# Pairing with a strand of a CBS domain-containing protein

The surface covered by this 63-residue minibinder lay along a largely acidic β-strand of its target, a CBS domain-containing protein. A helix ran beside the strand, and arginine side chains stood nearby.

Target sequence: MPRSITEATILRDAPTVTSSRPVSDALQLLIDSRLPAIPVVDESGAFRGIFGEREFIGALFPGYLSQLGSARFLTHSLDDTIDRRSGCVAEPVGTYANTEHVDVDVDAADAQLAEVFLHHRVLIVPVTENRRVVGVVTRTAFFRELATRVVARADDA

Starting binder sequence: HDYDDDNYRDYYFYFEYRDDDGYRRMHYVRERVPRDADPDDYFERYFRRKYPGYELLSYRYYN

Backbone model:
């Protein structure tokens, strides 16, 4: 049987962070892994949410969307924002995690992964087994594997 | 009973539930359902077994 795209693309060594750890720990993991997000887990490894680039920007700019039309927002310096909000890096990462992020079972079908990336508009999806994180699949890795299979079948036609 | 793939049908479930912290979660799973079983009954038992004490909000499936 051909491998599922999950089996072909899963990053089982992707870092995770427990929700009680500081945001600074999660940031270092993101920088080192070059992933757009990492799973946030509890002490048993059970999936709790996602922390990544979007969540960190949200921690620095709380109420960002409500401020977009303000002239004060347009003149607000990045340095001033950092000075006000840099303390967030010492707070628990669980405070800023996206707890409503989708995850997929390890046995999910290829079409279900396609549905996740198409409809949930995520860059990365946690893969779980018995609610515990066993890895992640990035949208880029999913796309590359799917595209490779599609091209191979078109060449055989 | 001998195991036989012809006695089962794949069902592709998407469901939303509320966990013990009150947060909405979304999950995808593929389940092999006995061909003569009602997939709604099957999924309700699956959810109760795998997610004890959590609230099922909605689900859909295809086969």
């Amino acid at each position: 049987m051909p491998r599922s795209i999950t089996e072909a693309t899963i990053l089982r060594d992707a870092p995770t962070v427990t929700s009680s750890r500081p945001v600074s720990d999660a940031l270092q993991l993101l920088i080192d892994s070059r992933l757009p997000a990492i799973p946030v887990v509890d002490e048993s490894g059970a999936f709790r949410g996602i922390f990544g680039e979007r969540e960190f920007i949200g921690a620095l700019f709380p109420g960002y969307l409500s401020q977009l039309g303000s002239a004060r927002f347009l003149t607000h310096s990045l340095d001033d924002t950092i000075d006000r909000r840099s303390g967030c890096v010492a707070e628990p990462v669980g405070t800023y995690a996206n707890t409503e992020h989708v995850d997929v079972d390890v046995d999910a079908a290829d079409a279900q992964l396609a549905e996740v990336f198409l409809h949930h508009r995520v860059l990365i999806v946690p893969v779980t087994e018995n609610r515990r994180v066993v890895g992640v699949v990035t949208r880029t890795a999913f796309f590359r594997e799917l595209a490779t299979r599609v091209v191979a079948r078109a060449d055989d036609a | 009973h001998d195991y036989d793939d012809d006695n089962y049908r794949d069902y592709y479930f998407y469901f939303e539930y509320r966990d013990d912290d009150g947060y909405r979660r979304m999950h995808y799973v593929r389940e092999r359902v006995p061909r003569d079983a009602d997939p709604d009954d099957y999924f309700e038992r699956y959810f109760r077994r795998k997610y004890p004490g959590y609230e099922l909000l909605s689900y859909r499936y295809y086969n």

All structures and outcomes here were computed rather than measured, with each change in binding inferred from how a structure prediction model rated the variant's interface.

In the starting design, the binder's second strand paired with the target's strand through backbone hydrogen bonds from binder Met26 and Tyr28 to target Asp103 and Asp105. Binder Asp19, Asp20 and Asp21 formed salt bridges with target Arg48, as binder Arg60 did with target Glu115. Throughout, Phe47, Arg48 and residues numbered 99 or higher are the target's. All others, including every substituted residue, are the binder's.

## Round 1: Met26 to Arg, Arg30 to Phe, Lys50 to Tyr

With these substitutions, predicted affinity fell below that of the starting design. Arg26 kept the strand pairing and formed a salt bridge with target Glu100, but lost methionine's contact with His120. Phe30 settled against target Ala108 and Ala109, while Tyr50, in the binder's helix, traded a hydrogen bond to Asn130 for a backbone-mediated one to Arg131. Binder Asp19 and Asp20 also let go of Arg48. The losses may have outweighed the gains, though no single substitution could be blamed.

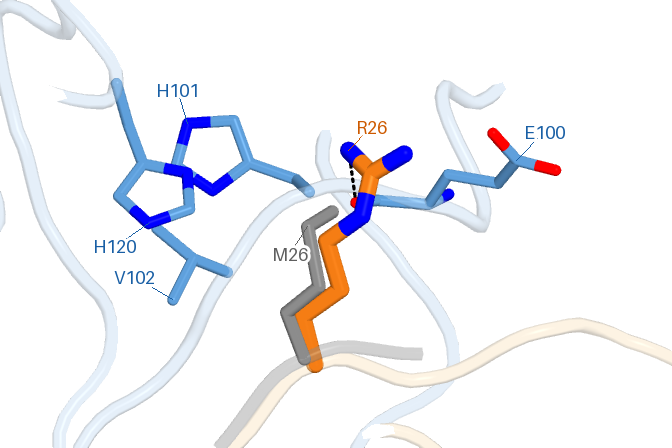
Met26 to Arg near target Glu100, Val102 and His120, with the old side chain in gray, the new one in orange and target residues in blue. Dashes in these pictures mark polar contacts in a single prediction; the description keeps to bonds found in a majority of the models.

## Round 2: His27 to Arg

Arginine at position 27 made a far poorer predicted binder than the starting design. In the middle of the pairing strand, His27 had hydrogen-bonded to both the backbone and side chain of target Asp103 and rested against Val104 and Asp105. The variant could not be placed reliably. A positive charge might seem suited to these aspartates, but the compact ring probably fitted better than a long, flexible chain.

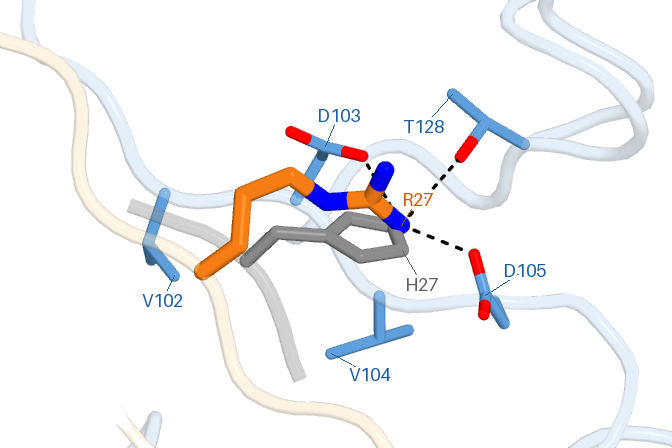
His27 to Arg beside target Asp103, Val104, Asp105 and Thr128.

## Round 3: Arg25 to Glu, His27 to Leu, Tyr51 to Trp

This combination was predicted to be strongly deleterious. Arg25 had donated hydrogen bonds to the target backbone at Arg48 and Thr99, and the loop residue Tyr51 had leaned on Arg131. Glutamate cannot donate such bonds, and leucine cannot reproduce histidine's polar contacts with Asp103. Either loss might have mattered, but the variant's position was too uncertain to tell.

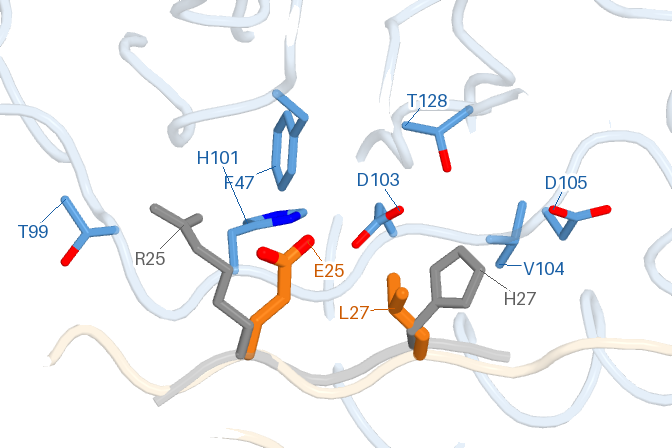
Arg25 to Glu and His27 to Leu, laid onto the earlier design's pose near target Phe47, Thr99, Asp103 and Asp105.

## Round 4: Val29 to His

Histidine here left the design far less likely to bind, by the model. Val29 had lain against target Asp105 and made a backbone hydrogen bond to Gln112. No dependable complex emerged for the variant. Valine's β-branched side chain favors strands, so a larger, polar ring may have disturbed this end of the pairing.

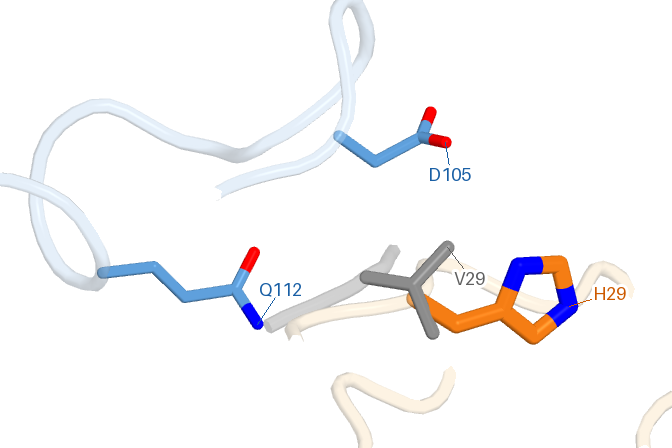
Val29 to His, superimposed on the earlier pose beside target Asp105 and Gln112.

## Round 5: Asp19 to Pro, Arg24 to Asp, Arg30 to Ile

Predicted affinity fell steeply. Proline removed the charge that had paired with target Arg48 and may have distorted the binder's first strand. Asp24 put a negative charge where arginine had touched target Glu100, whereas Arg30 had only grazed the target. Without a trustworthy placement, these effects remained conjecture.

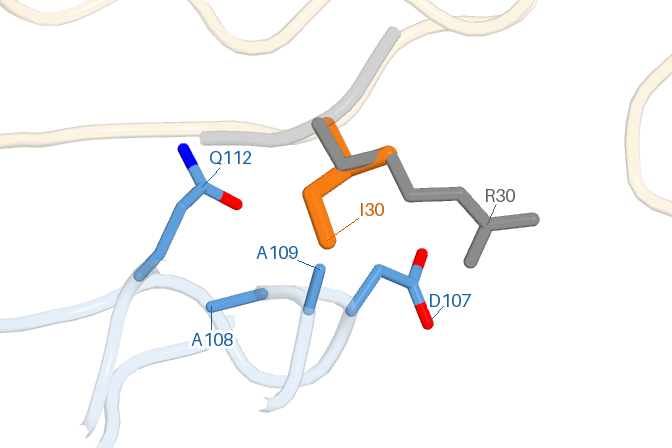
Arg30 to Ile, laid onto the earlier pose near target Asp107, Ala108, Ala109 and Gln112.

## Round 6: Arg60 to Tyr

The tyrosine variant was a much poorer predicted binder. From the binder's third strand, Arg60 had formed a salt bridge with Glu115 on the target helix. Neutral tyrosine cannot replace that pairing, and the model found no convincing arrangement for the variant, suggesting that the bridge helped anchor the binder's sheet.

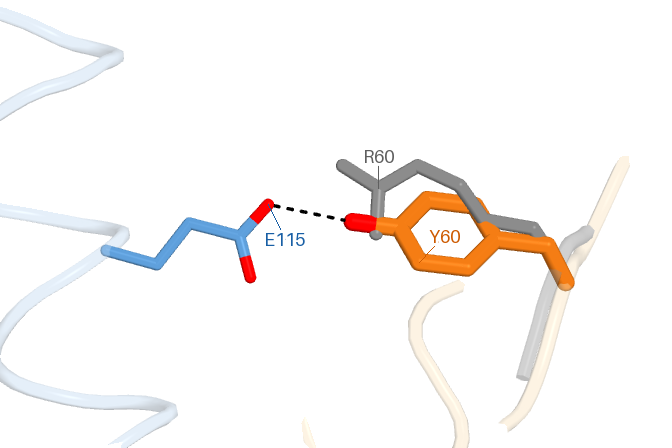
Arg60 to Tyr opposite target Glu115.

## Round 7: Tyr14 to Phe, Arg24 to Tyr, Met26 to Tyr

By the model, these substitutions made binding far less likely. Tyr14 had touched target His120, Arg24 had touched Glu100, and Met26 had reached both, along with Val102. Rigid rings may have fitted poorly where flexible chains had been, but the new complex was too uncertain to show this.

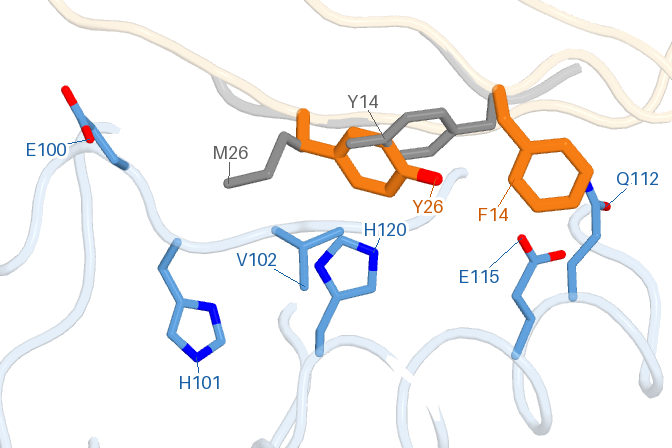
Met26 to Tyr and Tyr14 to Phe, overlaid on the earlier pose near target Glu100, Val102 and His120.

## Round 8: Arg24 to Leu, Met26 to Tyr, His27 to Arg

A large fall in predicted affinity left the starting design as the best design so far. The replaced residues had lined the target from Glu100 to Asp105, and the variant had no well-defined binding mode. His27 to Arg had produced a large fall alone and might have sufficed here, so little could be learned about its companions.

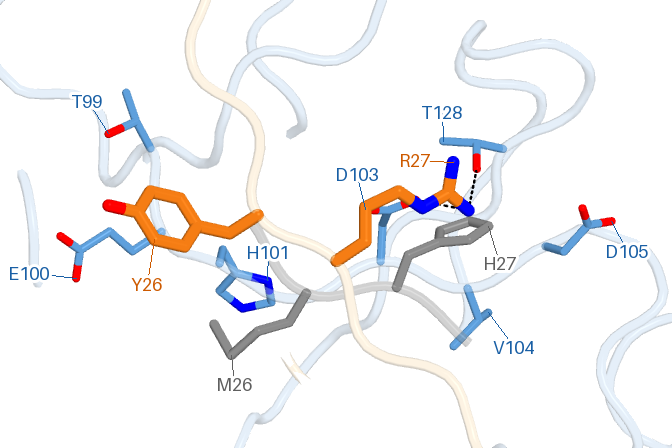
His27 to Arg and Met26 to Tyr near target Glu100, Asp103 and Asp105.

## Round 9: Tyr23 to Ile, Arg25 to Tyr, Met26 to Lys

Predicted affinity rose, and all three substitutions were carried forward. Arg25 had held a positive charge close to target Arg48. Tyr25 gave up arginine's hydrogen bonds and instead laid a neutral ring against Phe47 and Arg48. Ile23 touched Arg48 where tyrosine had touched Thr99, and Lys26 kept the Val102 contact and the backbone pairing with Asp103.

The gain came despite lost salt bridges from Asp19 and Asp20 and a lost bond from His27 to the target backbone. Aromatic packing and relief of charge repulsion were plausible causes, although this round did not isolate them.

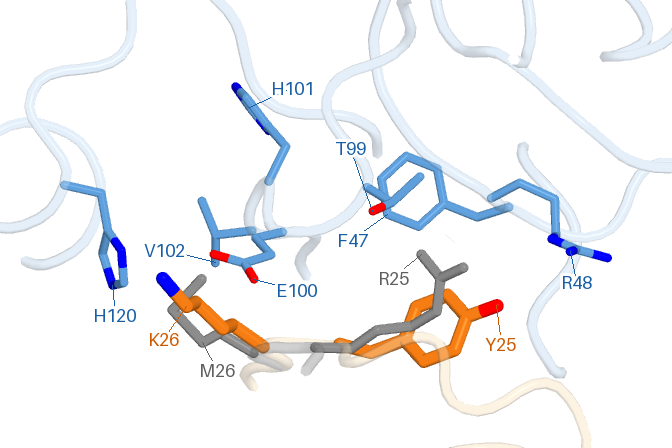
Met26 to Lys and Arg25 to Tyr among target Phe47, Arg48, Glu100 and Val102.

## Round 10: His27 to Asp, Tyr28 to Ser, Tyr62 to Ile

Against the new best design so far, this set was predicted to be highly deleterious. Tyr28 had spanned the target's strand and helix, touching Val102, Val104, Gln112, Glu115 and Val116 and hydrogen-bonding to His120. Serine is too small to fill that space, and Asp27 would face the like charges of target Asp103 and Asp105. Either could explain why no reliable complex was found. Tyr62 had been only marginally involved.

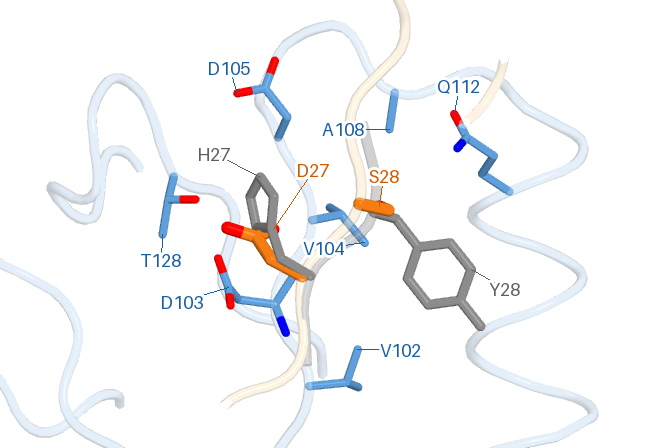
Tyr28 to Ser and His27 to Asp, laid onto the earlier pose near target Val102, Asp103, Asp105 and Gln112.

## Round 11: Glu55 to Arg

This charge reversal gave a better predicted binder and was retained. Neither side chain made lasting contact with the target from this third-strand position. Elsewhere, binder Tyr17 gained a hydrogen bond to target Arg131, Tyr25 reached the same arginine, and Ile23 met Thr99. The effect was presumably indirect, perhaps a small shift of the sheet or a more favorable overall charge.

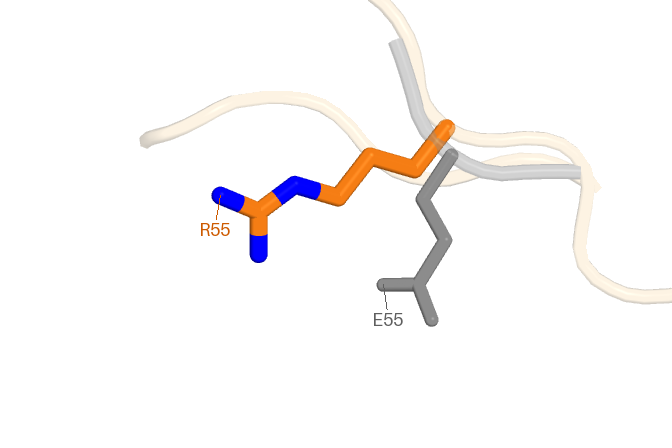
Glu55 to Arg, with no target residue close enough to be drawn.

## Round 12: Phe13 to Asp, Arg24 to Ala, Tyr51 to Pro

Predicted affinity dropped sharply. The local contacts did not explain it: Asp13 kept the backbone bond to target Gln112, Pro51 still touched Arg131, and Ala24 gained backbone pairing with Thr99. However, hydrogen bonds from binder Tyr17, Arg30 and Lys50 to target Arg131, Asp107 and Asn130, respectively, disappeared. Replacing aromatic residues with aspartate and proline may have unsettled the binder's fold.

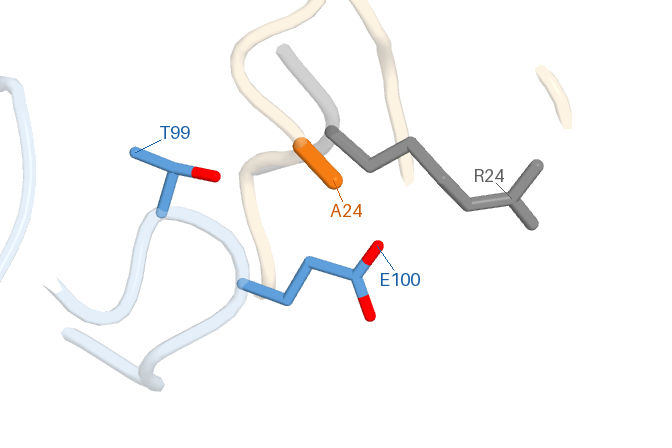
Arg24 to Ala beside target Thr99 and Glu100.

## Round 13: Tyr12 to Phe, Ile23 to Trp, Tyr25 to Gln

The model rated this variant much less likely to bind. Phe12 and Trp23 kept their predecessors' partners. Gln25 hydrogen-bonded to the backbone of target Arg48 but lacked the ring's packing against Phe47, Arg48 and Arg131, and binder Tyr17 and Tyr54 also lost interactions with Arg131. Position 25 was thus the likeliest cause, though it was not changed alone.

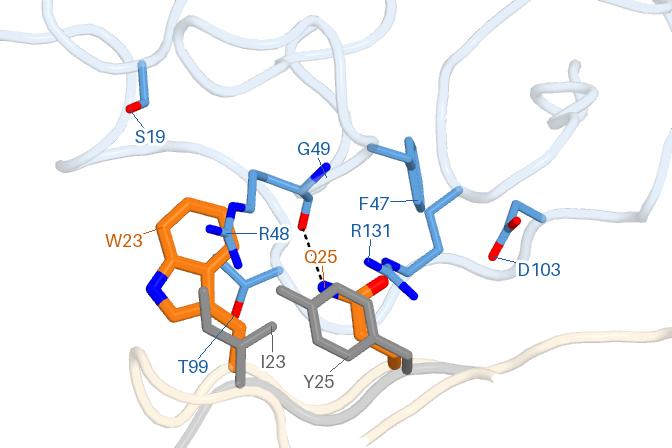
Ile23 to Trp and Tyr25 to Gln near target Phe47, Arg48, Thr99 and Arg131.

## Round 14: Ser58 to Asn

Asparagine was predicted to be about neutral and was not adopted in this round. Neither small polar residue engaged the target steadily from this third-strand site, consistent with the lack of effect.

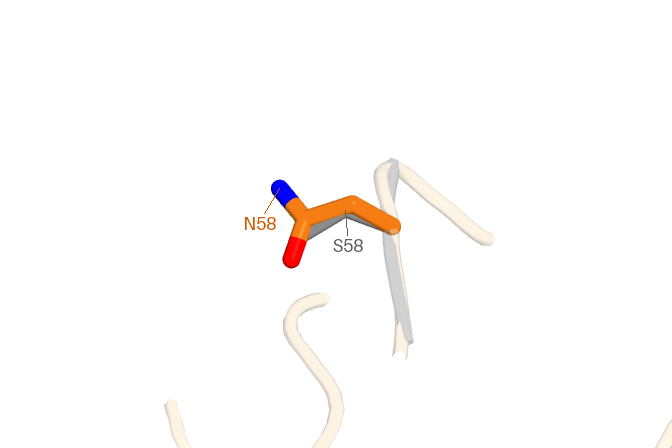
Ser58 to Asn, with no target residue near enough to appear.

## Round 15: Glu31 to Arg, Glu44 to Tyr, Ser58 to Asn

Together these were predicted to be beneficial, and all three entered the best design so far. Arg31 just brushed target Asp107, while Tyr44 in the binder's helix and Asn58 had no stable target partners. Binder Arg30 gained a backbone hydrogen bond to Gln112, and Tyr14 drew back from His120. Since Asn58 had been neutral alone, replacing the glutamates probably mattered more, perhaps by easing repulsion from the acidic surface.

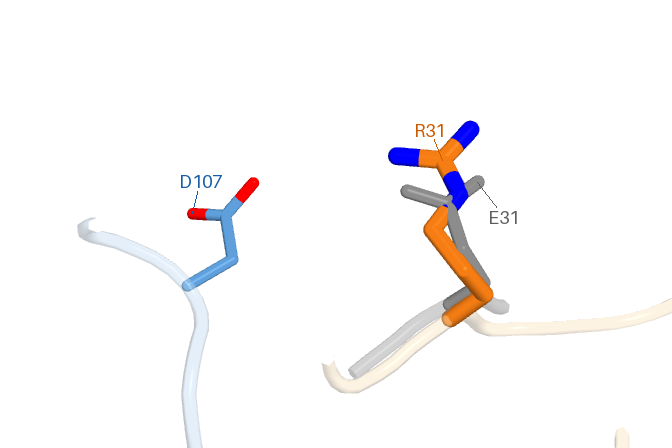
Glu31 to Arg near target Asp107.

## Round 16: Tyr14 to Phe, Tyr25 to Arg, His27 to Arg

The result was a poorer predicted binder. Phe14 restored contact with target His120, and Arg27 formed salt bridges with Asp103 and Asp105 and a hydrogen bond to Thr128, so arginine could be accommodated in this background. Arg25, however, brought back the like charge beside Arg48 and gave up the contacts with Phe47 and Arg131. Binder Tyr17 lost its bond to Arg131, and Asp19 its re-formed bridge to Arg48. The new ion pairs apparently did not compensate.

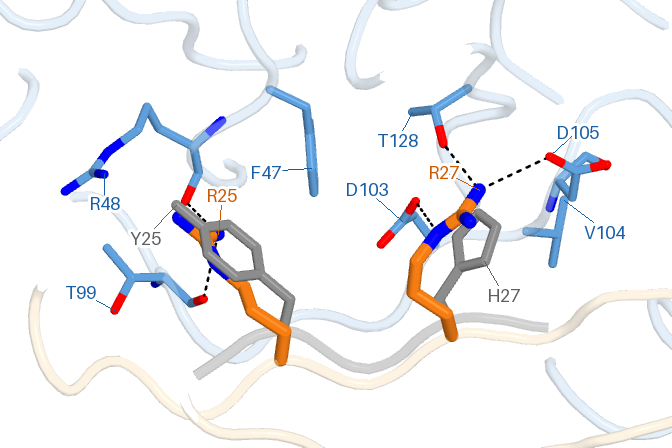
His27 to Arg and Tyr25 to Arg near target Phe47, Arg48, Asp103, Asp105 and Thr128.

## Round 17: Val29 to Ala, Arg30 to Gln, Arg31 to His

These neighboring substitutions lowered predicted affinity. Ala29 preserved valine's contacts, but Gln30 lost the packing against target Ala109 and the backbone bond to Gln112, and His31 no longer reached Asp107. Binder Tyr28 gained a hydrogen bond to Glu115 as His27 lost one to Asp105. Less positive charge and a weaker strand preference may both have contributed.

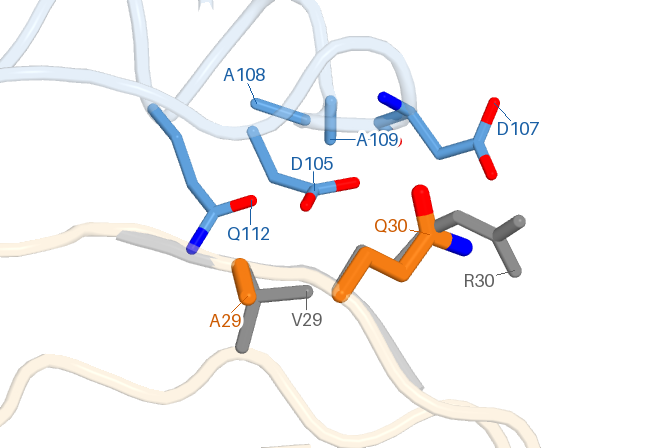
Arg30 to Gln and Val29 to Ala beside target Asp105, Asp107, Ala109 and Gln112.

## Round 18: Tyr25 to Lys

Lysine at position 25 was predicted to be deleterious. It still touched target Phe47 and hydrogen-bonded to the backbone of Arg48 and Thr99, but the packing against Arg48 and Arg131 was gone, as were the bonds from binder Tyr17 and Tyr54 to Arg131. This single substitution supported the inference from the arginine and glutamine variants: a neutral ring suited this arginine-rich patch better than a flexible hydrogen-bond donor.

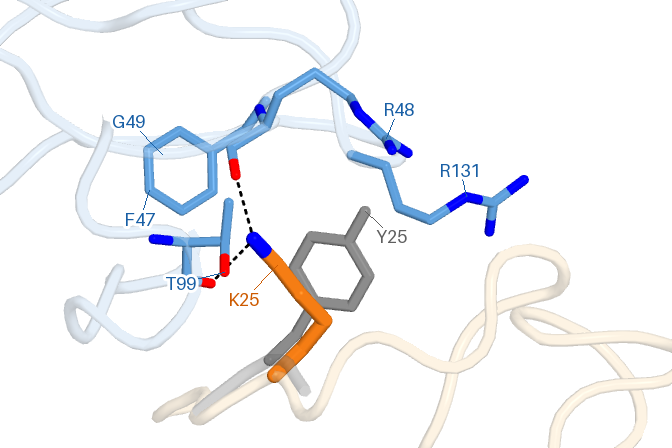
Tyr25 to Lys among target Phe47, Arg48, Thr99 and Arg131.

## Round 19: Tyr46 to Val

Predicted affinity was essentially unchanged, and valine was not kept. From the binder's helix, Tyr46 had made only glancing contact with target Asp105, so its removal apparently cost little.

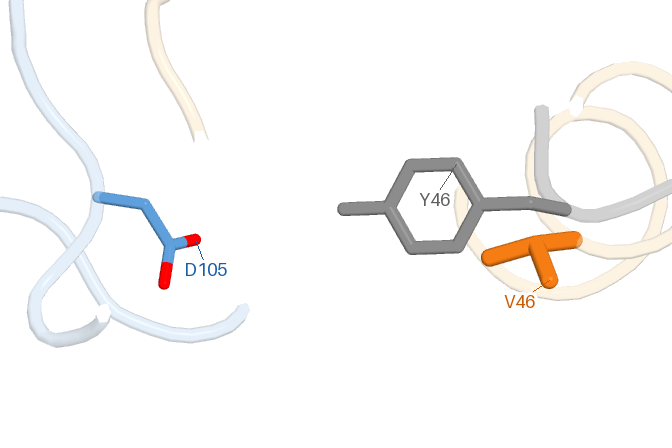
Tyr46 to Val near target Asp105.

## The best design overall

The design from round 15 was the best overall and a far better predicted binder than the start. It carried Tyr23 to Ile, Arg25 to Tyr, Met26 to Lys, Glu31 to Arg, Glu44 to Tyr, Glu55 to Arg and Ser58 to Asn.

Final binder sequence: HDYDDDNYRDYYFYFEYRDDDGIRYKHYVRRRVPRDADPDDYFYRYFRRKYPGYRLLNYRYYN

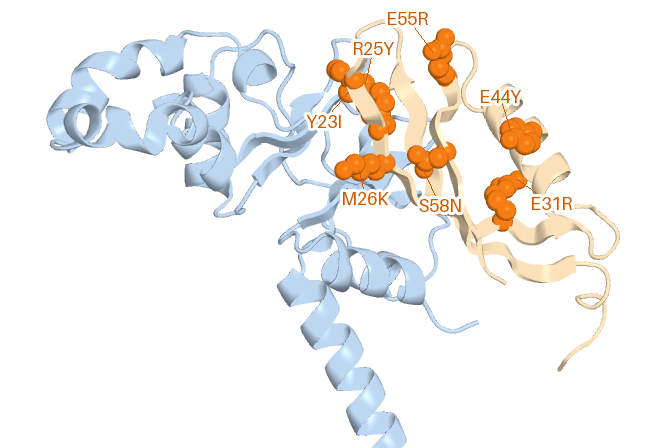
The whole final complex, with the target in pale blue, the binder in pale orange and side chains that differ from the start as orange spheres.

## What this target wants from a binder

The predictions favored a binder strand paired with target Asp103 and Asp105. Its core was a flexible chain at position 26 over Val102, histidine at 27 beside the aspartates, tyrosine at 28 between the target's strand and helix, and compact valine at 29. On one flank, they favored binder Tyr25 against target Phe47, Arg48 and Arg131, supported by other tyrosines around Arg131 and aspartates near Arg48. On the other, they favored binder Arg60 opposite Glu115. Replacing peripheral glutamates also appeared to help, probably indirectly.

The clearest things to avoid, each tested alone, were lysine at 25, arginine at 27, histidine at 29 and tyrosine at 60. Combined substitutions also argued, less directly, against tyrosine at 26, an acid at 27 and a small residue at 28. New hydrogen bonds and salt bridges did not ensure higher predicted affinity, particularly when aromatic packing was lost alongside them.